# An antibody Fv against a Bifidobacterium DUF465 protein

The target was a DUF465 domain-containing protein from Bifidobacterium, possibly a single domain of it.

Target sequence: MTGSTIDELWASLCSQAILGTTDFENLDACIVQHGEIARLEADVDKLTRDHQRAKNPAQRNEIYAKLHKAKTQLAQMREV

Starting heavy and light variable domains: VH: QVQLVQSGAEMKKPGASVKVSCKASGYTFRYYDMHWVRQAPGQGLEWMGWIAPRSGITNYAQKFQDWVTMTRDTSINTAYMELRLRSDDTAVYYCAREGERYALGSLADWGQGTLVTVSS VL: DIQMTQSPSFLSASVGDRVTITCRASQGISNHLAWYQQKPGKAPKLLIYAANKLQRGVPSRFGGSGSGTEFTLTISSLQPEDFATYYCQQYYGMPYTFGPGTKVEIK

Folding the sequences together gives this model.
Amino acid sequence: MTGSTIDELWASLCSQAILGTTDFENLDACIVQHGEIARLEADVDKLTRDHQRAKNPAQRNEIYAKLHKAKTQLAQMREV
Amino acid sequence: QVQLVQSGAEMKKPGASVKVSCKASGYTFRYYDMHWVRQAPGQGLEWMGWIAPRSGITNYAQKFQDWVTMTRDTSINTAYMELRLRSDDTAVYYCAREGERYALGSLADWGQGTLVTVSS
Amino acid sequence: DIQMTQSPSFLSASVGDRVTITCRASQGISNHLAWYQQKPGKAPKLLIYAANKLQRGVPSRFGGSGSGTEFTLTISSLQPEDFATYYCQQYYGMPYTFGPGTKVEIK
């Protein structure tokens, strides 16, 4: 279990979905998936800002490629 | 069923602004970038830019950088495009949602379009 | 900017014909190409993404091919409802750009 307030909120939501959460292995897996989604969302946000700010066409296209990849990974994680 | 419903036609003079709305339903609004594309009468399609609904971060085609503002209100699943109008900005303005996963970058779902007429 | 061109600009064909439309990019765009159909007074409709992937709900008579700089849209047996203008679009880099369109009329 993580100690962050956001992680604690997510753990509570995962527990509600598993109906009382006496299965700690399923709860741990749900919390890990939440962490991966949150990390990818932060990556997408950073890359979106970097893409917005970049002026050089080659740099913009490089950042766009990374952004496209991160968005694809995030979409795959959200398909549960 | 994904639906994008746009606000109605507008008639404006040069120097005025227009704000077109695009209300989304049938999907998780914050997950997909919203694009705006215009089409002058009898002409092809021109991409204007996009907004990331979760962050509110925008990216505009250079041509529109000083003229367009894209916003959203996630509480009502609505995107907005505001344009400071010039005499050659008569066009149908579309909102379009980007495609899923490997279709990212394609424009999978489109609003019905909003005709903006600029006349002096 | 990546420029997109299309040929022909206009074509006329009979129901049942095989129709081929070509799209060319000014630089390599991998398979990051989409095709759209637009009927008069309507929004564009996505037909093909990733050069050759059929969008959900699109009839199987539509197909796409190509990579790099040259791409084709094929309608294997033209139907009366296929009267429209067809656009290609690249999404390899920003800004996204569209071809000028190909108008298809049924004889």

The site was a largely helical surface between Glu41 and Glu79. Antibody residues are marked heavy or light and numbered sequentially along each chain; unmarked residues are the target's. Every structure and binding outcome here came from computation rather than experiment.

## 1. Heavy 105 and light 96

For heavy Gly105→Gln/light Tyr96→His, the predicted effect on binding was essentially null. The glutamine hydrogen-bonded to Tyr64 and packed against it and His68, while the histidine preserved the tyrosine's contacts with Tyr64. Heavy Leu104 lost its backbone hydrogen bond to His68, perhaps offsetting the gain. The starting sequence remained the working design.

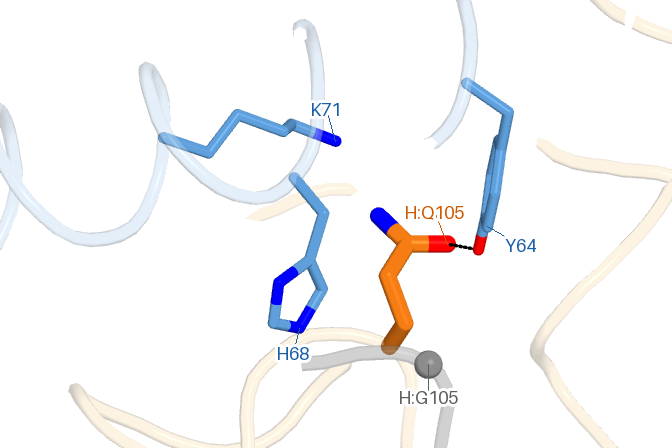
Heavy Gly105→Gln near Tyr64, His68 and Lys71, with the old side chain gray, the new orange and target residues blue. The close-ups each come from a single predicted structure, whose polar contacts are dashed; the text follows the consensus of the predictions, so the two can differ.

## 2. Heavy 101 and light 91

With the working design as baseline, heavy Arg101→Trp/light Tyr91→Ile sharply lowered predicted affinity. The arginine had formed a salt bridge with Glu79, which neutral tryptophan cannot do, and the tyrosine's backbone had hydrogen-bonded to Tyr64. No reliable pose emerged to show which edit mattered.

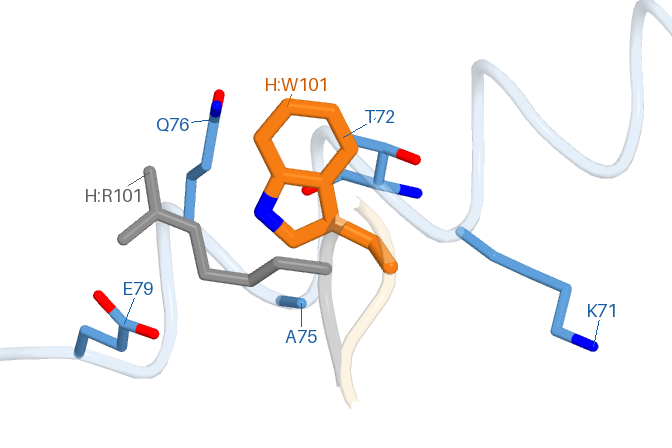
Heavy Arg101→Trp, overlaid on the earlier pose, near Ala75, Gln76 and Glu79.

## 3. Heavy 57 and 105

Heavy Ile57→Val/Gly105→Ala yielded a binder expected to grip less firmly. The isoleucine had rested against Thr48 and Arg49, and the glycine had grazed Tyr64. The shorter valine may have covered less surface, but the variant's placement was too uncertain to tell.

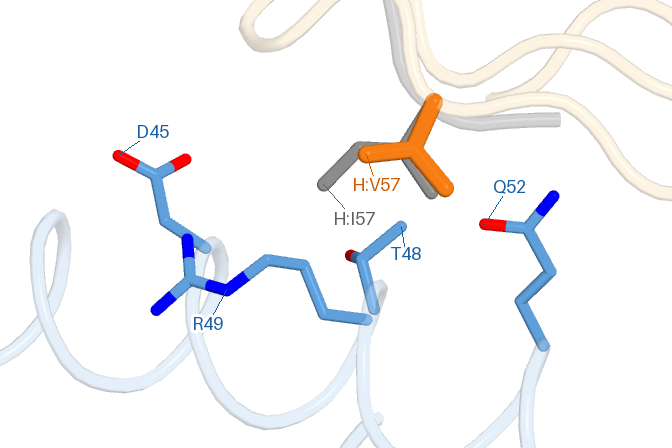
Heavy Ile57→Val beside Asp45, Thr48, Arg49 and Gln52.

## 4. Heavy 104 and light 94

Heavy Leu104→Lys/light Met94→Trp was classed as strongly affinity-reducing in the model. The leucine had packed against His68, Lys71 and Thr72, the methionine against His51 and Tyr64. Charge repulsion from Lys71 or crowding by tryptophan could be responsible, though no dependable pose was found.

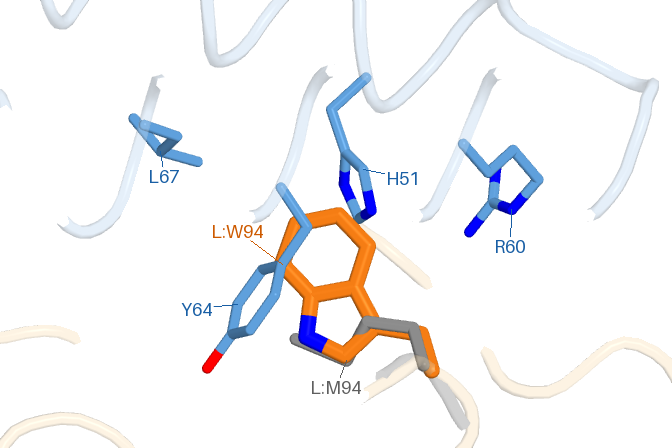
Light Met94→Trp, overlaid on the earlier pose, near His51, Arg60, Tyr64 and Leu67.

## 5. Heavy 31 and 33

Heavy Tyr31→Glu/Asp33→Tyr was predicted to reduce affinity greatly. The edits removed an aromatic ring lying against Arg78 and a carboxylate paired with Lys71. Losing that salt bridge was a plausible cause, but the new contacts could not be modelled with confidence.

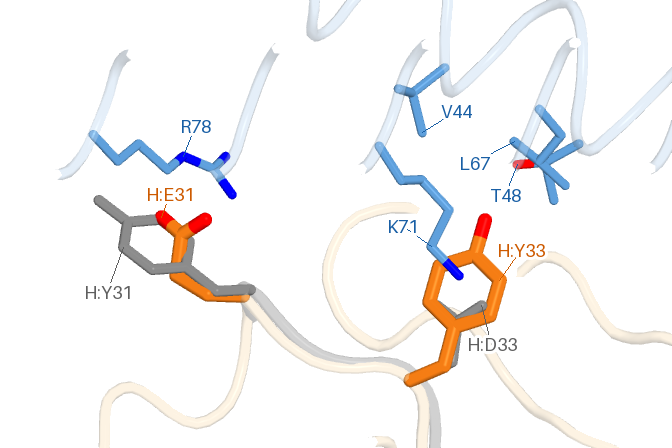
Heavy Tyr31→Glu/Asp33→Tyr, overlaid on the earlier pose, near Leu67, Lys71 and Arg78.

## 6. Heavy 52 and light 93

In the heavy Ala52→Asn/light Gly93→Phe variant, predicted recognition was better. Phenylalanine packed against Asn61, which glycine had only brushed. Asparagine lightly touched Val44 and Asp45, where alanine had made no lasting contact, and heavy Arg54 gained a salt bridge to Glu41. Either region could have supplied the benefit. This became the working design.

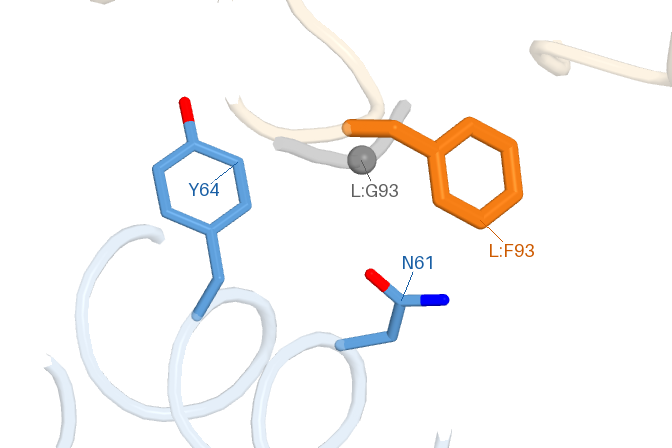
Light Gly93→Phe beside Asn61 and Tyr64.

## 7. Light 91 and 96

The computed effect of light Tyr91→Ser/Tyr96→Pro was favorable. Serine kept the backbone hydrogen bond to Tyr64, but proline gave up the tyrosine's hydrogen bond and packing there, and heavy Leu104 lost its backbone bond to His68. These losses did not explain the improvement; removing bulky rings may have let the loops settle better. Both edits were carried forward.

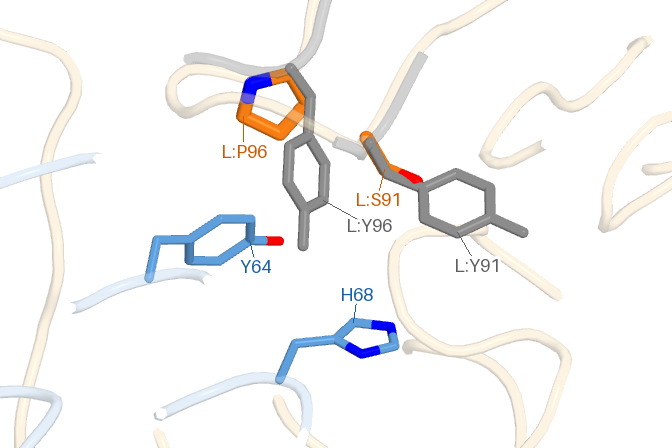
Light Tyr91→Ser/Tyr96→Pro near Tyr64 and His68.

## 8. Heavy 57 and light 92

Against this new baseline, heavy Ile57→Val/light Tyr92→His lowered predicted affinity. Valine retained Thr48 and Arg49 but lost the isoleucine's packing on Asp45; histidine, like tyrosine, only skimmed Tyr64. Heavy Ser55 gained a hydrogen bond to Asp45, while light His32 lost its packing on His68. Both valine variants had fared worse, suggesting that isoleucine's extra reach mattered, although neither isolated it.

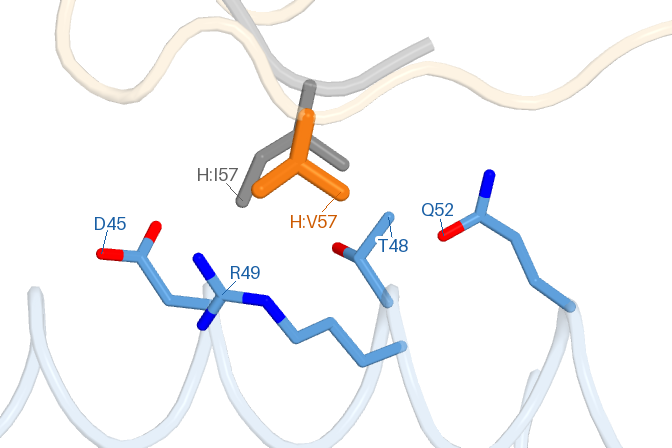
Heavy Ile57→Val near Asp45, Thr48 and Arg49.

## 9. Heavy 59 and light 91

Heavy Asn59→Trp/light Ser91→Thr gave a weaker predicted grip. Tryptophan hydrogen-bonded to His51, which asparagine had scarcely reached, and packed against it and Gln52. Threonine kept the backbone bond to Tyr64. However, heavy Trp50 traded Tyr64 and Leu67 for Thr48, possibly sacrificing more hydrophobic contact than was gained.

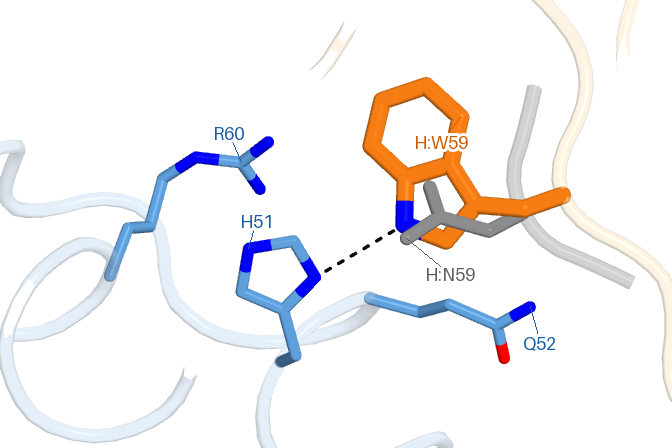
Heavy Asn59→Trp near His51, Gln52 and Arg60.

## 10. Heavy 59 and light 93

Modelling classed heavy Asn59→Trp/light Phe93→Trp as affinity-reducing. The heavy-chain tryptophan packed on Gln52 without bonding to His51, and the light-chain one took over the contact with Asn61. Heavy Trp50 again left Tyr64 and Leu67 for Thr48. The same shift with a different partner edit suggested that bulk at heavy 59 disturbed its packing.

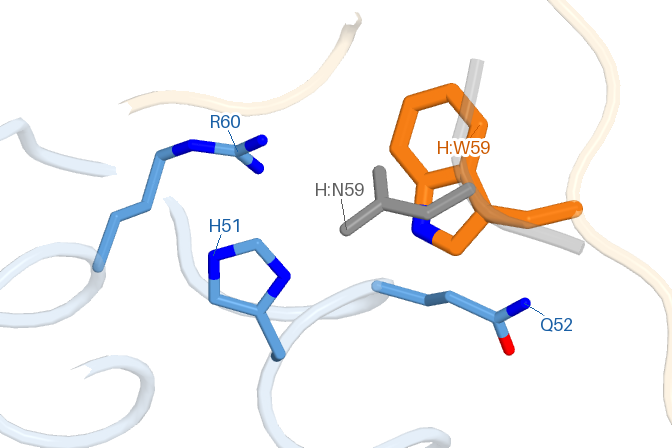
Heavy Asn59→Trp beside His51, Gln52 and Arg60.

## 11. Heavy 33 and 59

Heavy Asp33→Glu/Asn59→Lys was predicted to reduce affinity substantially. Glutamate preserved the Lys71 salt bridge, but lysine brought a positive charge close to Arg60, probably a repulsive pairing. Heavy Trp50 made the same shift, and heavy Ile57 lost its packing on Thr48.

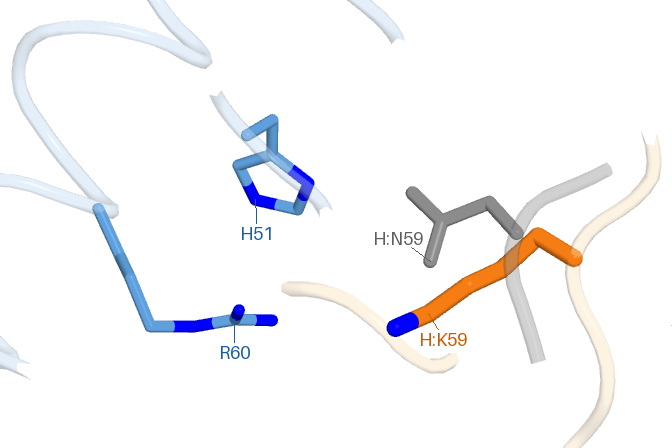
Heavy Asn59→Lys near His51 and Arg60.

## 12. Heavy 54 and light 91

With heavy Arg54→Pro/light Ser91→Ala, computed recognition was far poorer. Despite lying near the like-charged Arg78, the arginine had formed salt bridges with Glu41 and Asp45 and hydrogen-bonded to the Glu41 backbone. Proline can do neither, whereas alanine could in principle keep serine's backbone bond to Tyr64. Arginine's loss seemed the likelier cause, but no trustworthy pose was obtained.

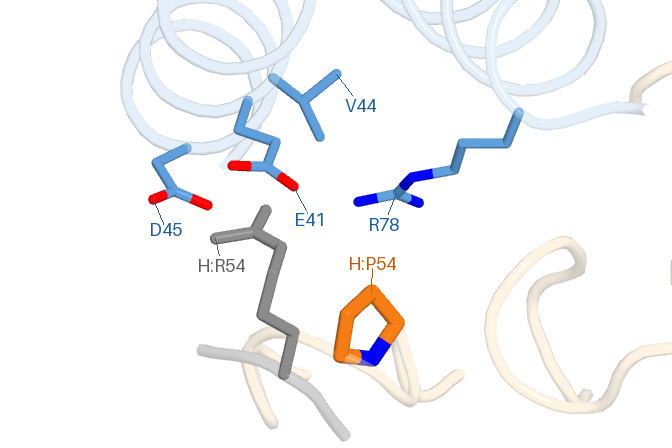
Heavy Arg54→Pro near Glu41, Val44, Asp45 and Arg78.

## 13. Heavy 57 and 101

The predicted effect of heavy Ile57→His/Arg101→His was strongly unfavorable. Histidine at heavy 57 kept the isoleucine's partners, and at heavy 101 it added Thr72 and Glu79 to the arginine's Ala75 and Gln76. Heavy Leu104 gained packing on His68. The apparent cost was heavy Trp50 leaving Tyr64 and Leu67 for Thr48, this time with heavy 59 unchanged.

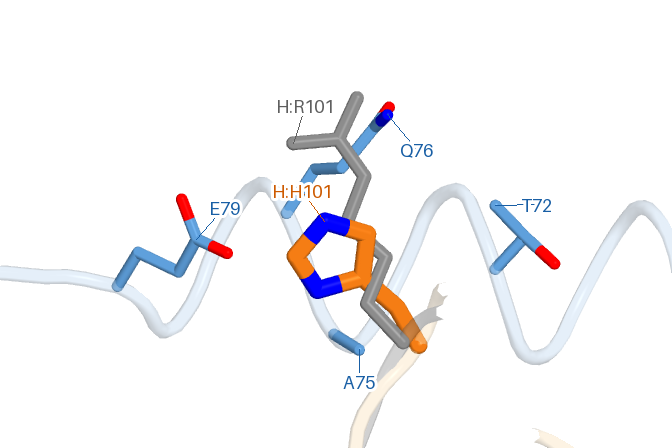
Heavy Arg101→His near Thr72, Ala75, Gln76 and Glu79.

## 14. Light 32 and 93

Relative to the working design, light His32→Phe/Phe93→Met markedly lowered predicted affinity. The new side chains packed on His68 and Asn61, respectively, as the old ones had, and heavy Leu104 gained packing on His68. The contacts left the decline unexplained.

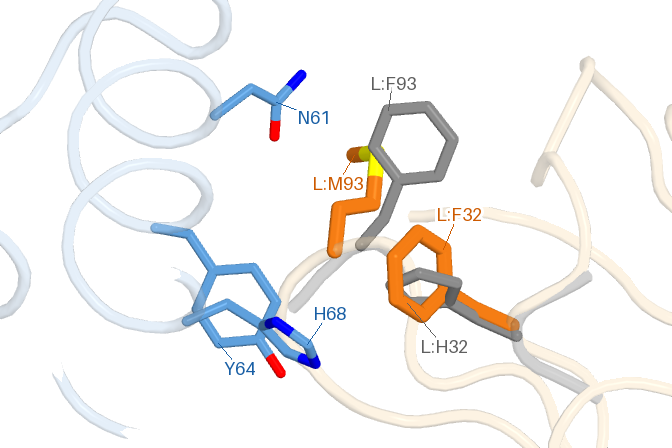
Light His32→Phe/Phe93→Met near Asn61, Tyr64 and His68.

## 15. Heavy 33 and 98

Heavy Asp33→Trp/Glu98→Asp produced a binder expected to hold much less firmly. Both original carboxylates had paired with Lys71; one was now replaced by a large neutral ring and the other shortened. This probably left the lysine poorly compensated, although the pose was unresolved.

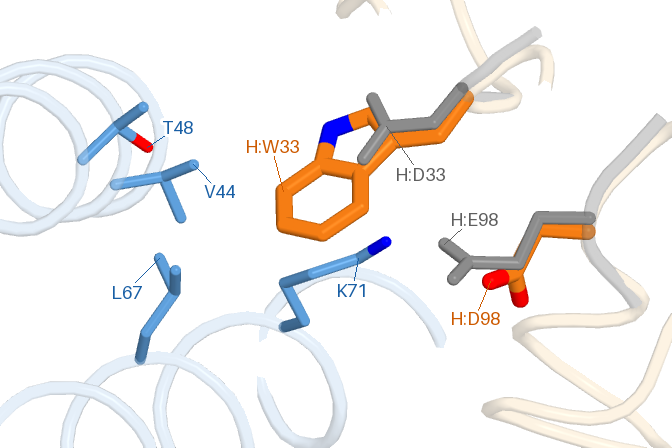
Heavy Asp33→Trp/Glu98→Asp near Val44, Thr48, Leu67 and Lys71.

## 16. Heavy 108 and light 91

Heavy Ala108→Val/light Ser91→Tyr was computed to be affinity-reducing. Neither residue at heavy 108 steadily touched the target. The restored tyrosine only grazed Tyr64, without serine's backbone bond, while heavy Arg101 lost packing on Gln76 and heavy Leu104 gained it on His68. A small side chain may have suited light 91 better, though valine could have acted indirectly.

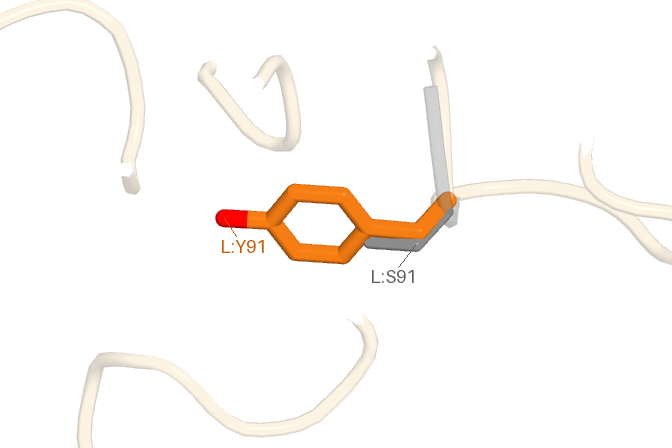
Light Ser91→Tyr, with no target residue close enough to be drawn.

## 17. Heavy 101 and 104

Heavy Arg101→Gly/Leu104→Ile was predicted to reduce affinity. Isoleucine maintained the leucine's packing on Lys71 and Thr72, but glycine made only faint contact with Ala75, where arginine had lain along Ala75 and Gln76. That lost surface was the more evident explanation.

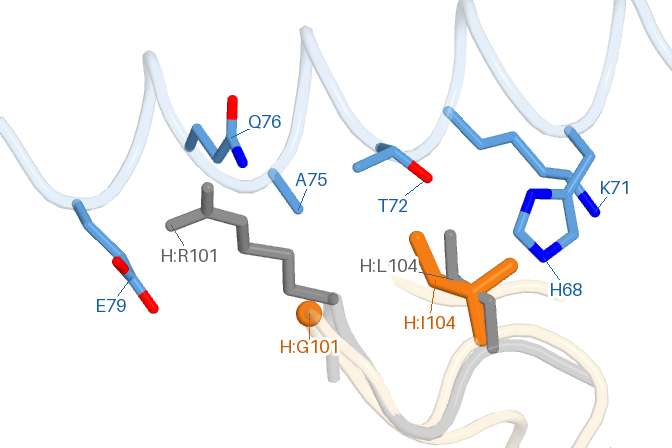
Heavy Arg101→Gly/Leu104→Ile near Lys71, Thr72, Ala75 and Gln76.

## 18. Heavy 58 and light 94

In the heavy Thr58→Ala/light Met94→Ser variant, modelled recognition was better. Serine kept methionine's packing on His51 and Tyr64, adding a hydrogen bond to His51 and, through its backbone, another to Asn61. Alanine lost threonine's backbone bond to Gln52, and light Ser91 lost its bond to Tyr64. Heavy Trp50 gained packing on His51, and heavy Asn59 on Gln52. The small polar serine may have allowed a closer fit, though its share was not isolated. Both edits were kept.

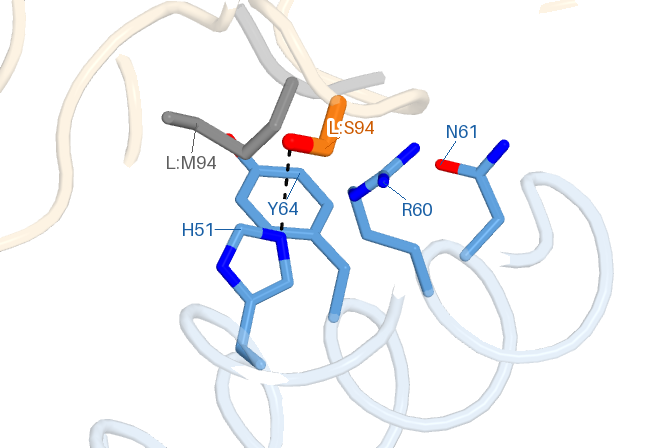
Light Met94→Ser near His51, Arg60, Asn61 and Tyr64.

## What this target wants from a binder

Variant 18 was the best overall, with a confidently modelled interface and far better predicted binding than the start. It carried heavy Ala52→Asn/Thr58→Ala and light Tyr91→Ser/Gly93→Phe/Met94→Ser/Tyr96→Pro.

Final sequences: VH: QVQLVQSGAEMKKPGASVKVSCKASGYTFRYYDMHWVRQAPGQGLEWMGWINPRSGIANYAQKFQDWVTMTRDTSINTAYMELRLRSDDTAVYYCAREGERYALGSLADWGQGTLVTVSS VL: DIQMTQSPSFLSASVGDRVTITCRASQGISNHLAWYQQKPGKAPKLLIYAANKLQRGVPSRFGGSGSGTEFTLTISSLQPEDFATYYCQQSYFSPPTFGPGTKVEIK

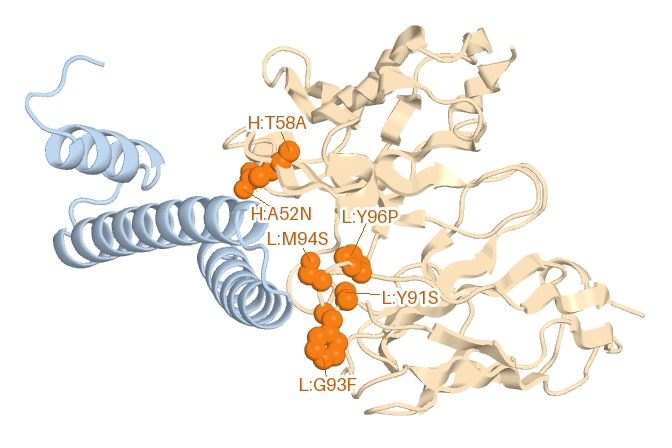
The final complex, with the target pale blue, the binder pale orange and side chains differing from the start as orange spheres.

Because edits came in pairs, preferences at single positions remain inferences. The predictions favored complementary charges: heavy Asp33 and Glu98 around Lys71, heavy Arg54 facing Glu41 and Asp45, and heavy Arg101 lying along Ala75 and Gln76 to reach Glu79.

They favored hydrophobic packing from heavy Trp50 on His51, Tyr64 and Leu67, heavy Ile57 on Asp45, Thr48 and Arg49, heavy Leu104 on Lys71 and Thr72, and light Phe93 on Asn61. Heavy Tyr31 and light His32 supplied rings against Arg78 and His68. Around His51 and Gln52, compact hydrogen-bonding residues such as heavy Asn59 and light Ser94 fared best, as did the smaller pair light Ser91 and Pro96 near Tyr64.

The predictions argued against aromatic residues at heavy 33, removing either interface arginine, placing bulk or positive charge at heavy 59, and adding contacts at the expense of heavy Trp50's packing on Tyr64 and Leu67.